# An antibody Fv against a nuclear transport factor 2 family protein

The binder covered a surface made up of a largely nonpolar helical face, an adjoining loop and nearby strand residues on a nuclear transport factor 2 family protein. In the starting antibody Fv, the light chain lay over the helical face, while the heavy chain met the loop and a charged patch beside it.

Target sequence, possibly a single domain of the protein: MTKAEAYVDAWRLGYKGDFFLVDQIYHVDYKSFDYRTGIEANLEDDKVITSTLNAVMTIGHFQIIYESEEFLCIECFVKRNYTEISGSEPDYAVRITAVHYQDGKIIAQKTSTNPLDFDPSEYFEWNWEDYE

Starting heavy and light chains: VH: DVQLQESGPSLVKPSQTLSLTCSVTGDSIAFGEWSWIRKFPGNRLEYMGFVDSSDRTKYNPSLKSRISITRDTSKNQYYLDLNSVTTEDTATYYCANSALNYWGQGTLVTVSA VL: DIVLTQSPATLSVTPGNSVSLSCRASQSIHAFLHWYQQKSHESPRLLIKYAKLRDSGIPSRFSGSGSGTDFTLSINSVETEDFGMYFCQQGLTNPWTFGGGTKLEIK

Backbone model:
């Protein structure tokens, strides 16, 4: 199982609230950083944030950009589903995460989120329904 | 050490445009989302909107026809323009990052004839 | 707009005692609720994000709970520096909105 496969398997469950696999791939000293918000977090913080976001977002396709022994760069696409009050159309974004490994465990992640003017499922030919 | 500081006039006449500058040090506004918030007399806070790293904006609908938030990454500054002000726009204006964990000192703007 | 109703409006407490501040949303905001402190002549300070996560540097005597529509900020063993205004804020729906605040004052 590649690092990319393990990451995707863990977070596909993690985005649904099951962190069993997530707990197995992270280093005890792990820290994350989000360039959109400036938030530094630990794994427990990331779980709370993920659980909160899952109520209103669909996490779509993951795409591996680069993988090596100590590093993984992965992107995923997100769609904000909950506009029930504002009546706003769905928002799309891409999240690019740089993942650093130490001793076979994830020690750091840095995430950049960029809004998209287009539906990435149409452009890259996949379906949001497959990830809902 | 991220620091934000508001600057601009403290007095604006009705019907004019309120223009404020937020100067940011210790971080680059080329990344992230950068917000304006105001606090009215009586302690009511109102989120006004933000500008992001692609110059997209999202505004409070109550202000949408009057508000403009822009930025100049070469100066590491972003701006608020609020058109056609009335005395009801008298407030302390804050700039902040969108996580709202870094705020400027606030600047009181009075709208009065 | 989502209305956040904070209660009580004013809370008088002797230092050393514990208090709870309430924030109620007019509709479900899941866990998109944040808490701020503002002392006289200061800018707001983020305390709690996503209903229960302390921001960096926030003392452990501050804690948050709740989801959906009912949220609580708890201050265990209030200290003299804790007096001031407390605001909740929802970050789910544009426009983001704040509660009317609770003033925490010395008894």
């Amino acid at each position: 199982m590649t690092k990319a496969e393990a990451y995707v398997d863990a977070w596909r469950l993690g985005y649904k609230g099951d962190f069993f696999l997530v707990d197995q791939i992270y280093h005890v000293d792990y820290k994350s950083f989000d360039y959109r918000t400036g938030i530094e977090a630990n794994l427990e913080d990331d779980k709370v944030i993920t659980s909160t976001l899952n109520a209103v977002m669909t996490i779509g396709h993951f795409q591996i950009i680069y993988e090596s022994e100590e590093f993984l760069c992965i992107e995923c696409f997100v769609k904000r589903n909950y506009t029930e009050i504002s009546g706003s159309e769905p928002d799309y974004a891409v999240r690019i995460t740089a993942v650093h490994y130490q001793d076979g465990k994830i020690i750091a992640q840095k995430t950049s989120t960029n809004p998209l003017d287009f539906d990435p499922s149409e452009y890259f030919e996949w379906n949001w329904e497959d990830y809902e | 050490d991220v620091q934000l500081q508001e600057s601009g006039p403290s007095l604006v006449k009705p019907s004019q445009t309120l223009s404020l500058t937020c100067s940011v040090t210790g971080d680059s506004i080329a990344f992230g989302e950068w917000s304006w918030i105001r606090k009215f007399p009586g302690n009511r806070l109102e989120y006004m909107g933000f500008v992001d790293s692609s110059d997209r904006t999202k505004y409070n609908p109550s202000l949408k026809s009057r508000i403009s938030i822009t930025r100049d990454t070469s100066k590491n500054q972003y701006y608020l323009d609020l058109n056609s002000v009335t005395t009801e726009d008298t407030a302390t204006y804050y700039c902040a990052n969108s996580a709202l964990n870094y705020w400027g000192q606030g600047t009181l703007v009075t709208v009065s004839a | 707009d989502i209305v956040l109703t904070q209660s009580p409006a004013t809370l008088s407490v002797t230092p050393g005692n514990s208090v709870s501040l309430s924030c109620r949303a007019s509709q479900s905001i899941h866990a998109f609720l944040h808490w701020y402190q503002q002392k006289s002549h200061e800018s707001p300070r983020l305390l709690i994000k996503y209903a229960k996560l302390r921001d960096s540097g926030i003392p452990s005597r501050f804690s948050g709970s709740g989801s959906g529509t009912d949220f609580t900020l708890s201050i265990n063993s209030v200290e003299t520096e804790d007096f001031g205004m407390y605001f909740c804020q929802q970050g789910l729906t544009n426009p983001w909105t704040f509660g009317g605040g609770t003033k925490l004052e010395i008894k």

Residues are numbered sequentially along each chain, without an antibody numbering scheme. All structures and changes in binding described here came from computation, not measurement. Each candidate was made from the running best, initially the starting design, and compared with it.

## The helical face and its margins

With heavy S54K and light L53I, the binder was predicted to rank below the running best. Heavy S54 had only grazed target N114, whereas light L53, in CDR-L2, had rested against target D45, V48 and I49. No reliable pose emerged for the candidate. Isoleucine branches closer to the backbone than leucine and may have fitted the helix less well, but the long, charged lysine could equally have been responsible. Neither mutation was kept.

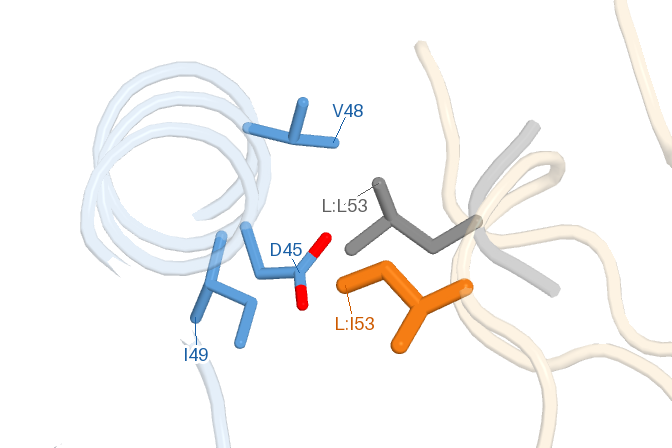
Light L53I beside target D45, V48 and I49, with the old side chain in gray, the new one in orange and target residues in blue, as in all close-ups. Only one of the repeated predictions is pictured each time, with dashes for its possible hydrogen bonds; a bond that most other predictions lack is treated as absent in the text.

The combination of light Y50A and light L53W was judged detrimental to predicted binding and was discarded. Light Y50 had covered target I49 and T52, next to the patch held by light L53. The candidate's position on the target was uncertain. Removing one ring probably left a gap, and adding a larger one nearby may have caused crowding, although the effects could not be separated.

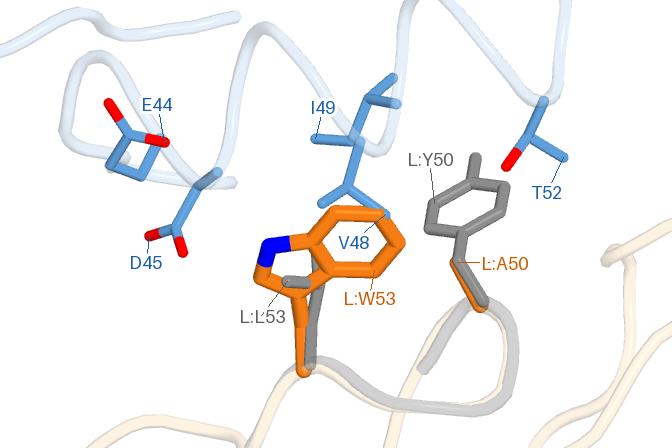
Light L53W and Y50A, laid onto the earlier design's pose, with target E44, D45, V48, I49 and T52.

Modeling suggested that, upon light K52V and light T93L, the binder gained affinity for the target. The lysine had lain against target V48, which the shorter valine scarcely reached. In CDR-L3, leucine preserved the contact that threonine had made with target I85. Both mutations placed a hydrocarbon side chain beside a nonpolar target residue, a plausible source of the gain, though neither was tested alone. This candidate became the running best.

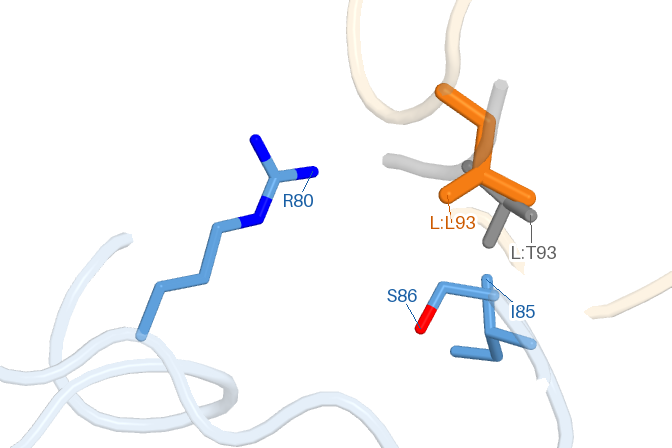
Light T93L with target R80, I85 and S86.

## Light-chain side chains along the helix

Light F32Y seemed, in the model, to diminish affinity greatly. The phenylalanine, in CDR-L1, had nestled among target T52, L53 and V56, and the tyrosine variant could not be placed with confidence. Tyrosine adds only a hydroxyl, so the result suggested a snug, nonpolar site with little room or hydrogen-bonding opportunity for that group. The running best stood.

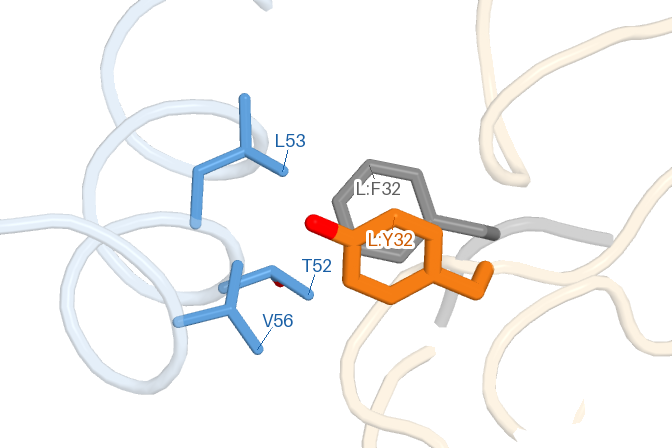
Light F32Y with target T52, L53 and V56.

The light F32Q variant was expected to bind much less tightly than the running best. Glutamine offered target T52, L53 and V56 a flexible, polar amide in place of a flat hydrophobic ring, and again no dependable pose was found. Together with the tyrosine result, this implied that the site favored a wholly nonpolar side chain. Phenylalanine was retained.

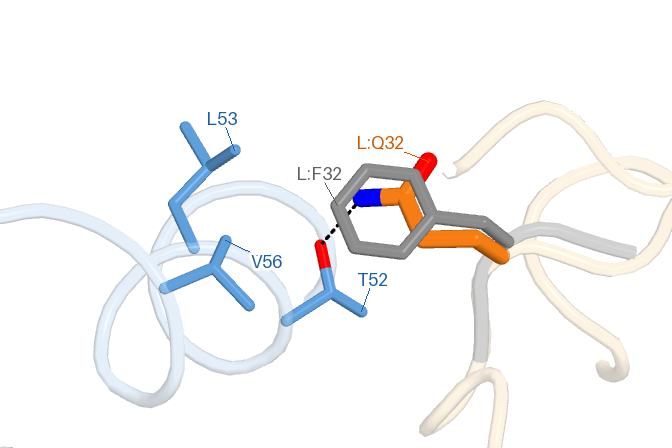
Light F32Q with target T52, L53 and V56.

For light L53F, the prediction was that the binder bound far worse. Leucine's fit against target D45, V48 and I49 gave way to an unresolved binding mode. Phenylalanine is also hydrophobic, so its greater size and rigidity were the likelier problem. A strict shape requirement would also be consistent with the earlier candidates carrying isoleucine or tryptophan here, and leucine stayed.

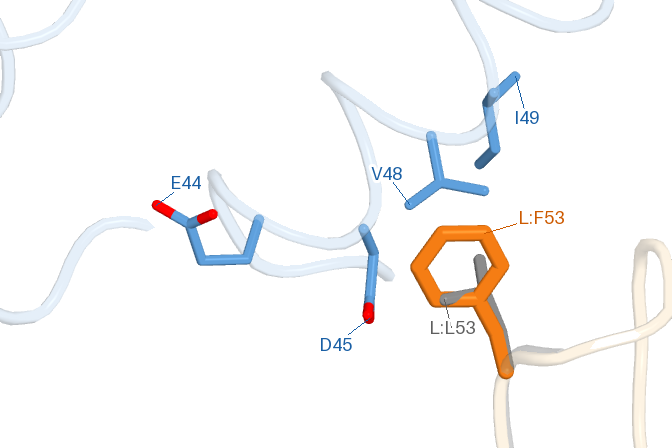
Light L53F, laid onto the earlier design's pose, with target E44, D45, V48 and I49.

With light Y50H, the binder likely ranked below the running best in computed binding. Histidine retains an aromatic ring, but a smaller and more polar one, which presumably covered target I49 and T52 less effectively than tyrosine had. The modeled complex was too uncertain to confirm this, and the mutation was dropped.

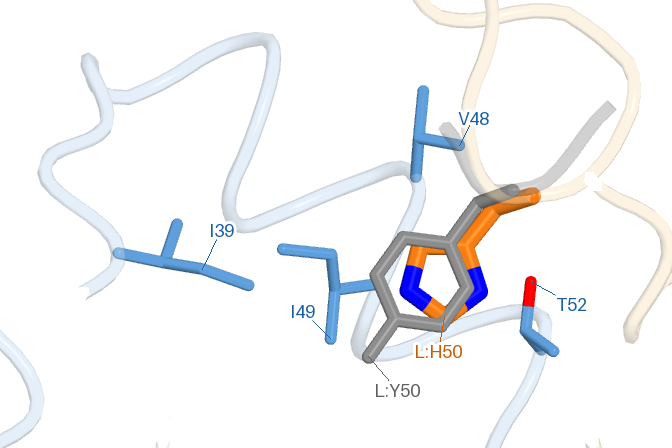
Light Y50H with target I39, V48, I49 and T52.

Light A31V together with light L92F was assessed as strongly detrimental to predicted affinity. Light A31 had sat against target T52, while light L92 had made only glancing contact with target V56 and I85. Both mutations added bulk, and the candidate yielded no trustworthy pose. Either larger side chain might have held the light chain away from the helix, so both were set aside.

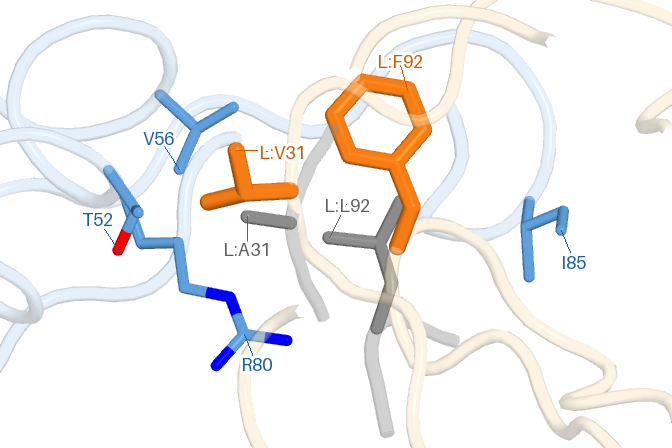
Light L92F and A31V with target T52, V56, R80 and I85.

## The heavy-chain loops and neighboring light-chain contacts

Modeling indicated that, upon heavy G32V and light H30W, the binder lost affinity. Heavy G32, in CDR-H1, had formed a backbone-to-backbone hydrogen bond with target Y35, and light H30 had leaned on target A55. The new contacts could not be established. Valine may have restricted a backbone that relied on glycine's freedom, or tryptophan may have been too large for its site. The running best was unchanged.

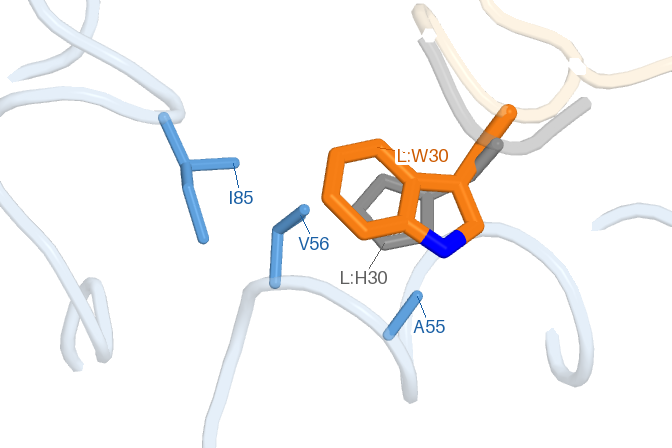
Light H30W with target A55, V56 and I85.

Heavy R56L appeared to weaken predicted affinity and was not adopted. In the running best, this CDR-H2 arginine lay against target P115, and in the starting design it had also formed a salt bridge with target D117. Leucine could in principle contact proline, but lacks arginine's reach and charge. Without a credible pose, it remained unclear which property mattered.

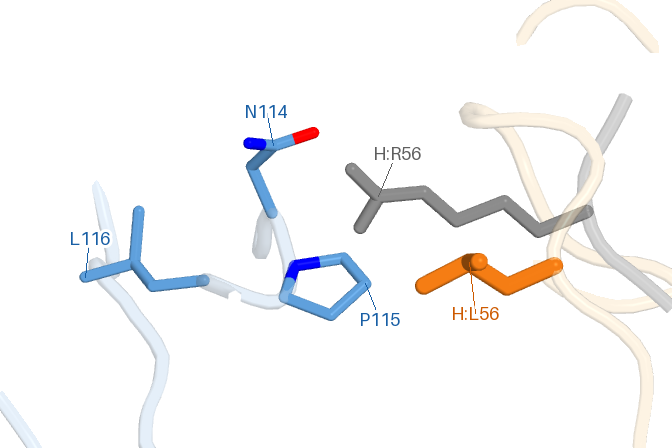
Heavy R56L with target N114, P115 and L116.

The heavy A99G variant was predicted to bind more tightly than the running best, and replaced it. This CDR-H3 alanine had touched target T37 and I39 and formed a backbone-to-backbone hydrogen bond with T37. Glycine gave up the packing but preserved the hydrogen bond. The contacts alone did not explain the gain, though removing the methyl group may have let the backbone settle more comfortably against the target loop.

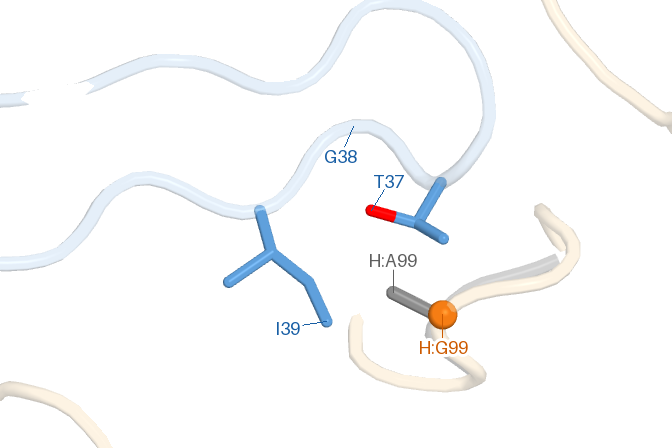
Heavy A99G with target T37, G38 and I39.

As for light Y50K, the modeled binder bound far worse. Lysine put a flexible, charged chain where tyrosine had spread over target I49 and T52, and no convincing placement was obtained. Alongside the histidine result and the paired alanine mutation, this pointed to a need for a broad, mostly nonpolar ring. Tyrosine remained.

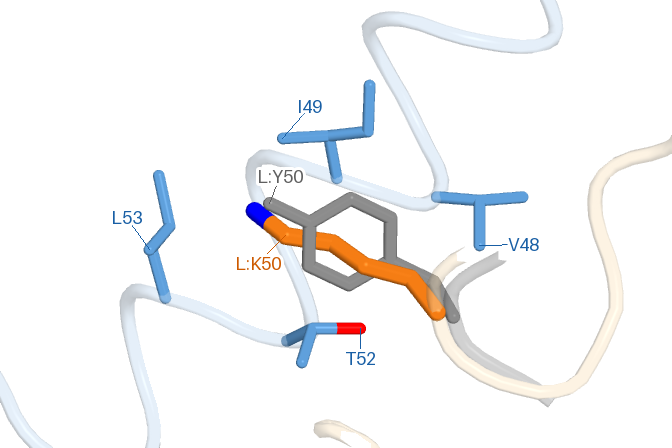
Light Y50K, laid onto the earlier design's pose, with target V48, I49, T52 and L53.

With heavy F31L, the binder was expected to rank above the running best. Leucine lay against target Y35, as phenylalanine had, although the neighboring backbone hydrogen bond from heavy G32 to Y35 was lost in this model. An aromatic partner for Y35 thus appeared unnecessary. The smaller side chain may have fitted more easily, but the contacts gave no clear reason. The mutation was carried forward.

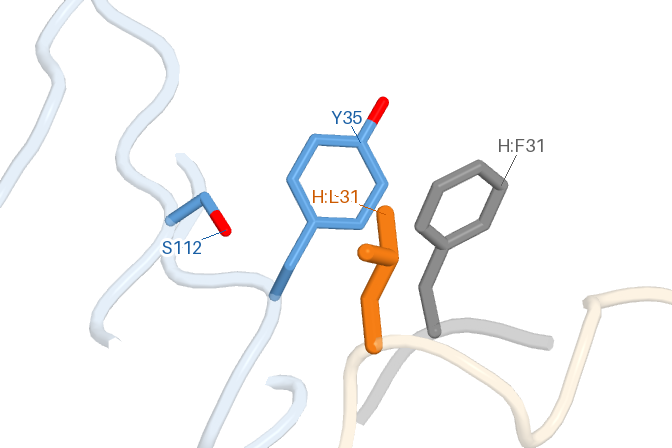
Heavy F31L with target Y35 and S112.

Pairing heavy S98G with light A31G was judged beneficial for predicted binding. The serine had hydrogen-bonded to the backbone of target R36, whereas glycine merely brushed R36 and T37. Light G31 likewise kept only a faint contact with target T52, while light V52 now rested against target V48. Trimming the side chains may have allowed better seating overall, although neither mutation could be credited individually. Both entered the running best.

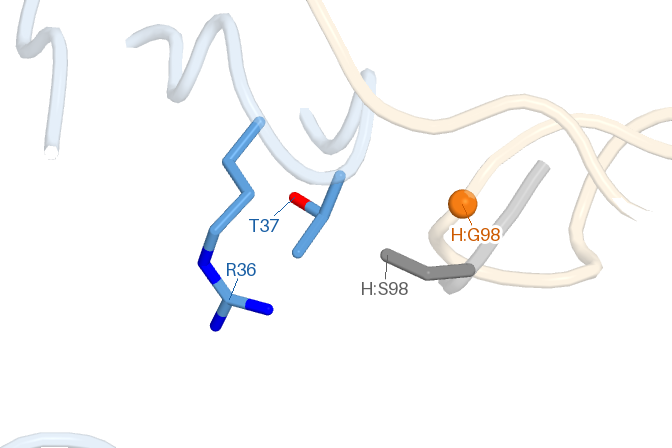
Heavy S98G with target R36 and T37.

Modeling suggested that, upon heavy N97R and heavy G98E, the binder lost affinity. The asparagine had hydrogen-bonded to the backbone of target T37. Arginine bonded to the backbone of target Y35 instead and lay along T37 and G38. Glutamate, replacing a glycine that hardly met the target, contacted T37 and formed a salt bridge with target R36. However, light H30 lost its contact with target V56. The new interactions may not have repaid the cost of burying charged groups and disturbing the fit, and the pair was rejected.

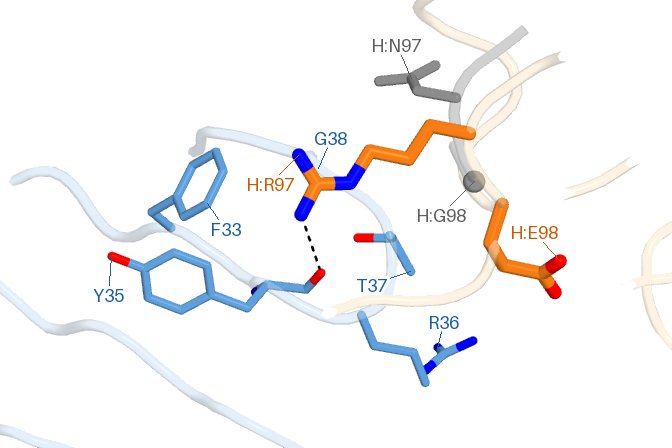
Heavy N97R and G98E with target F33, Y35, R36, T37 and G38.

Heavy G99Q with light H30W seemed to reduce computed affinity sharply. Heavy G99 had held its backbone hydrogen bond to target T37, and light H30 had contacted target A55 and V56, but the candidate's pose was indeterminate. Glutamine added bulk where even alanine had been less favorable than glycine. Tryptophan had also appeared in an earlier weaker candidate, though never alone, so either mutation could have contributed. Neither was kept.

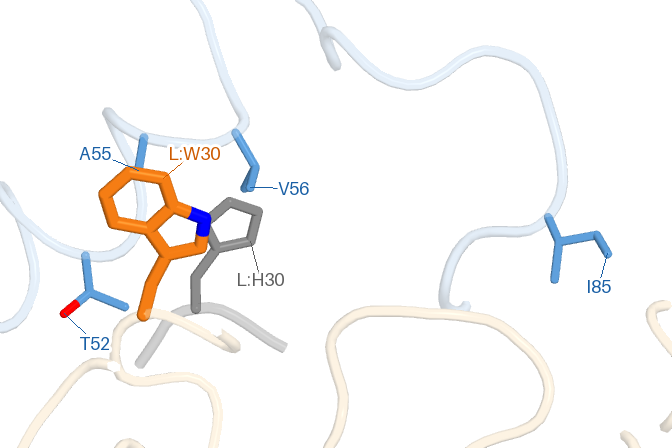
Light H30W with target T52, A55, V56 and I85.

## The interface as a whole

The best design overall carried heavy F31L, S98G and A99G, and light A31G, K52V and T93L. Its predicted binding ranked far above that of the starting design, and its interface was modeled with confidence, with the hydrogen bond between heavy G32 and target Y35 present again.

Final heavy and light chains: VH: DVQLQESGPSLVKPSQTLSLTCSVTGDSIALGEWSWIRKFPGNRLEYMGFVDSSDRTKYNPSLKSRISITRDTSKNQYYLDLNSVTTEDTATYYCANGGLNYWGQGTLVTVSA VL: DIVLTQSPATLSVTPGNSVSLSCRASQSIHGFLHWYQQKSHESPRLLIKYAVLRDSGIPSRFSGSGSGTDFTLSINSVETEDFGMYFCQQGLLNPWTFGGGTKLEIK

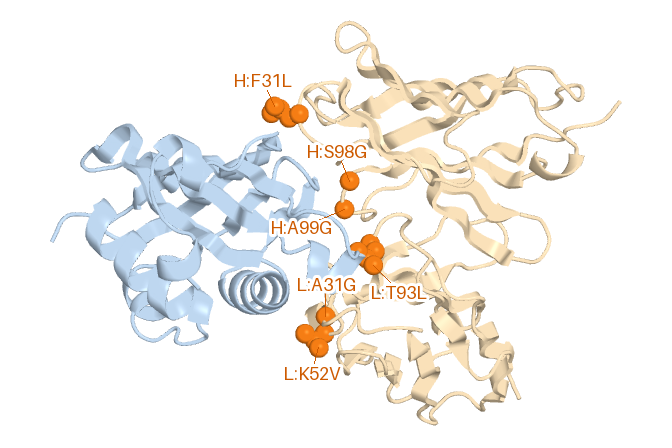
The whole final complex, with the target in pale blue, the binder in pale orange and side chains that differ from the start as orange spheres.

On the target's helical face, the predictions favored closely fitted hydrophobic side chains: phenylalanine at light 32 against target T52, L53 and V56, tyrosine at light 50 against I49 and T52, and leucine at light 53 against D45, V48 and I49. Around this core, the preferred design had histidine at light 30, glycine at light 31, valine at light 52, and leucines at light 92 and 93 near target I85, although these positions were varied only in pairs.

At the target loop from Y35 to T37, the predictions favored small side chains and backbone hydrogen bonding, with glycines at heavy 32, 98 and 99 and asparagine at heavy 97, the evidence being clearest at heavy 99. Leucine was preferred at heavy 31 against target Y35, and arginine at heavy 56 against target P115. Heavy E33 supplied a salt bridge to target R36 but was never varied.

The predictions argued against added polarity at light 32 or 50, larger rings at light 53, and bulky or charged additions to CDR-H3, even when these created new contacts.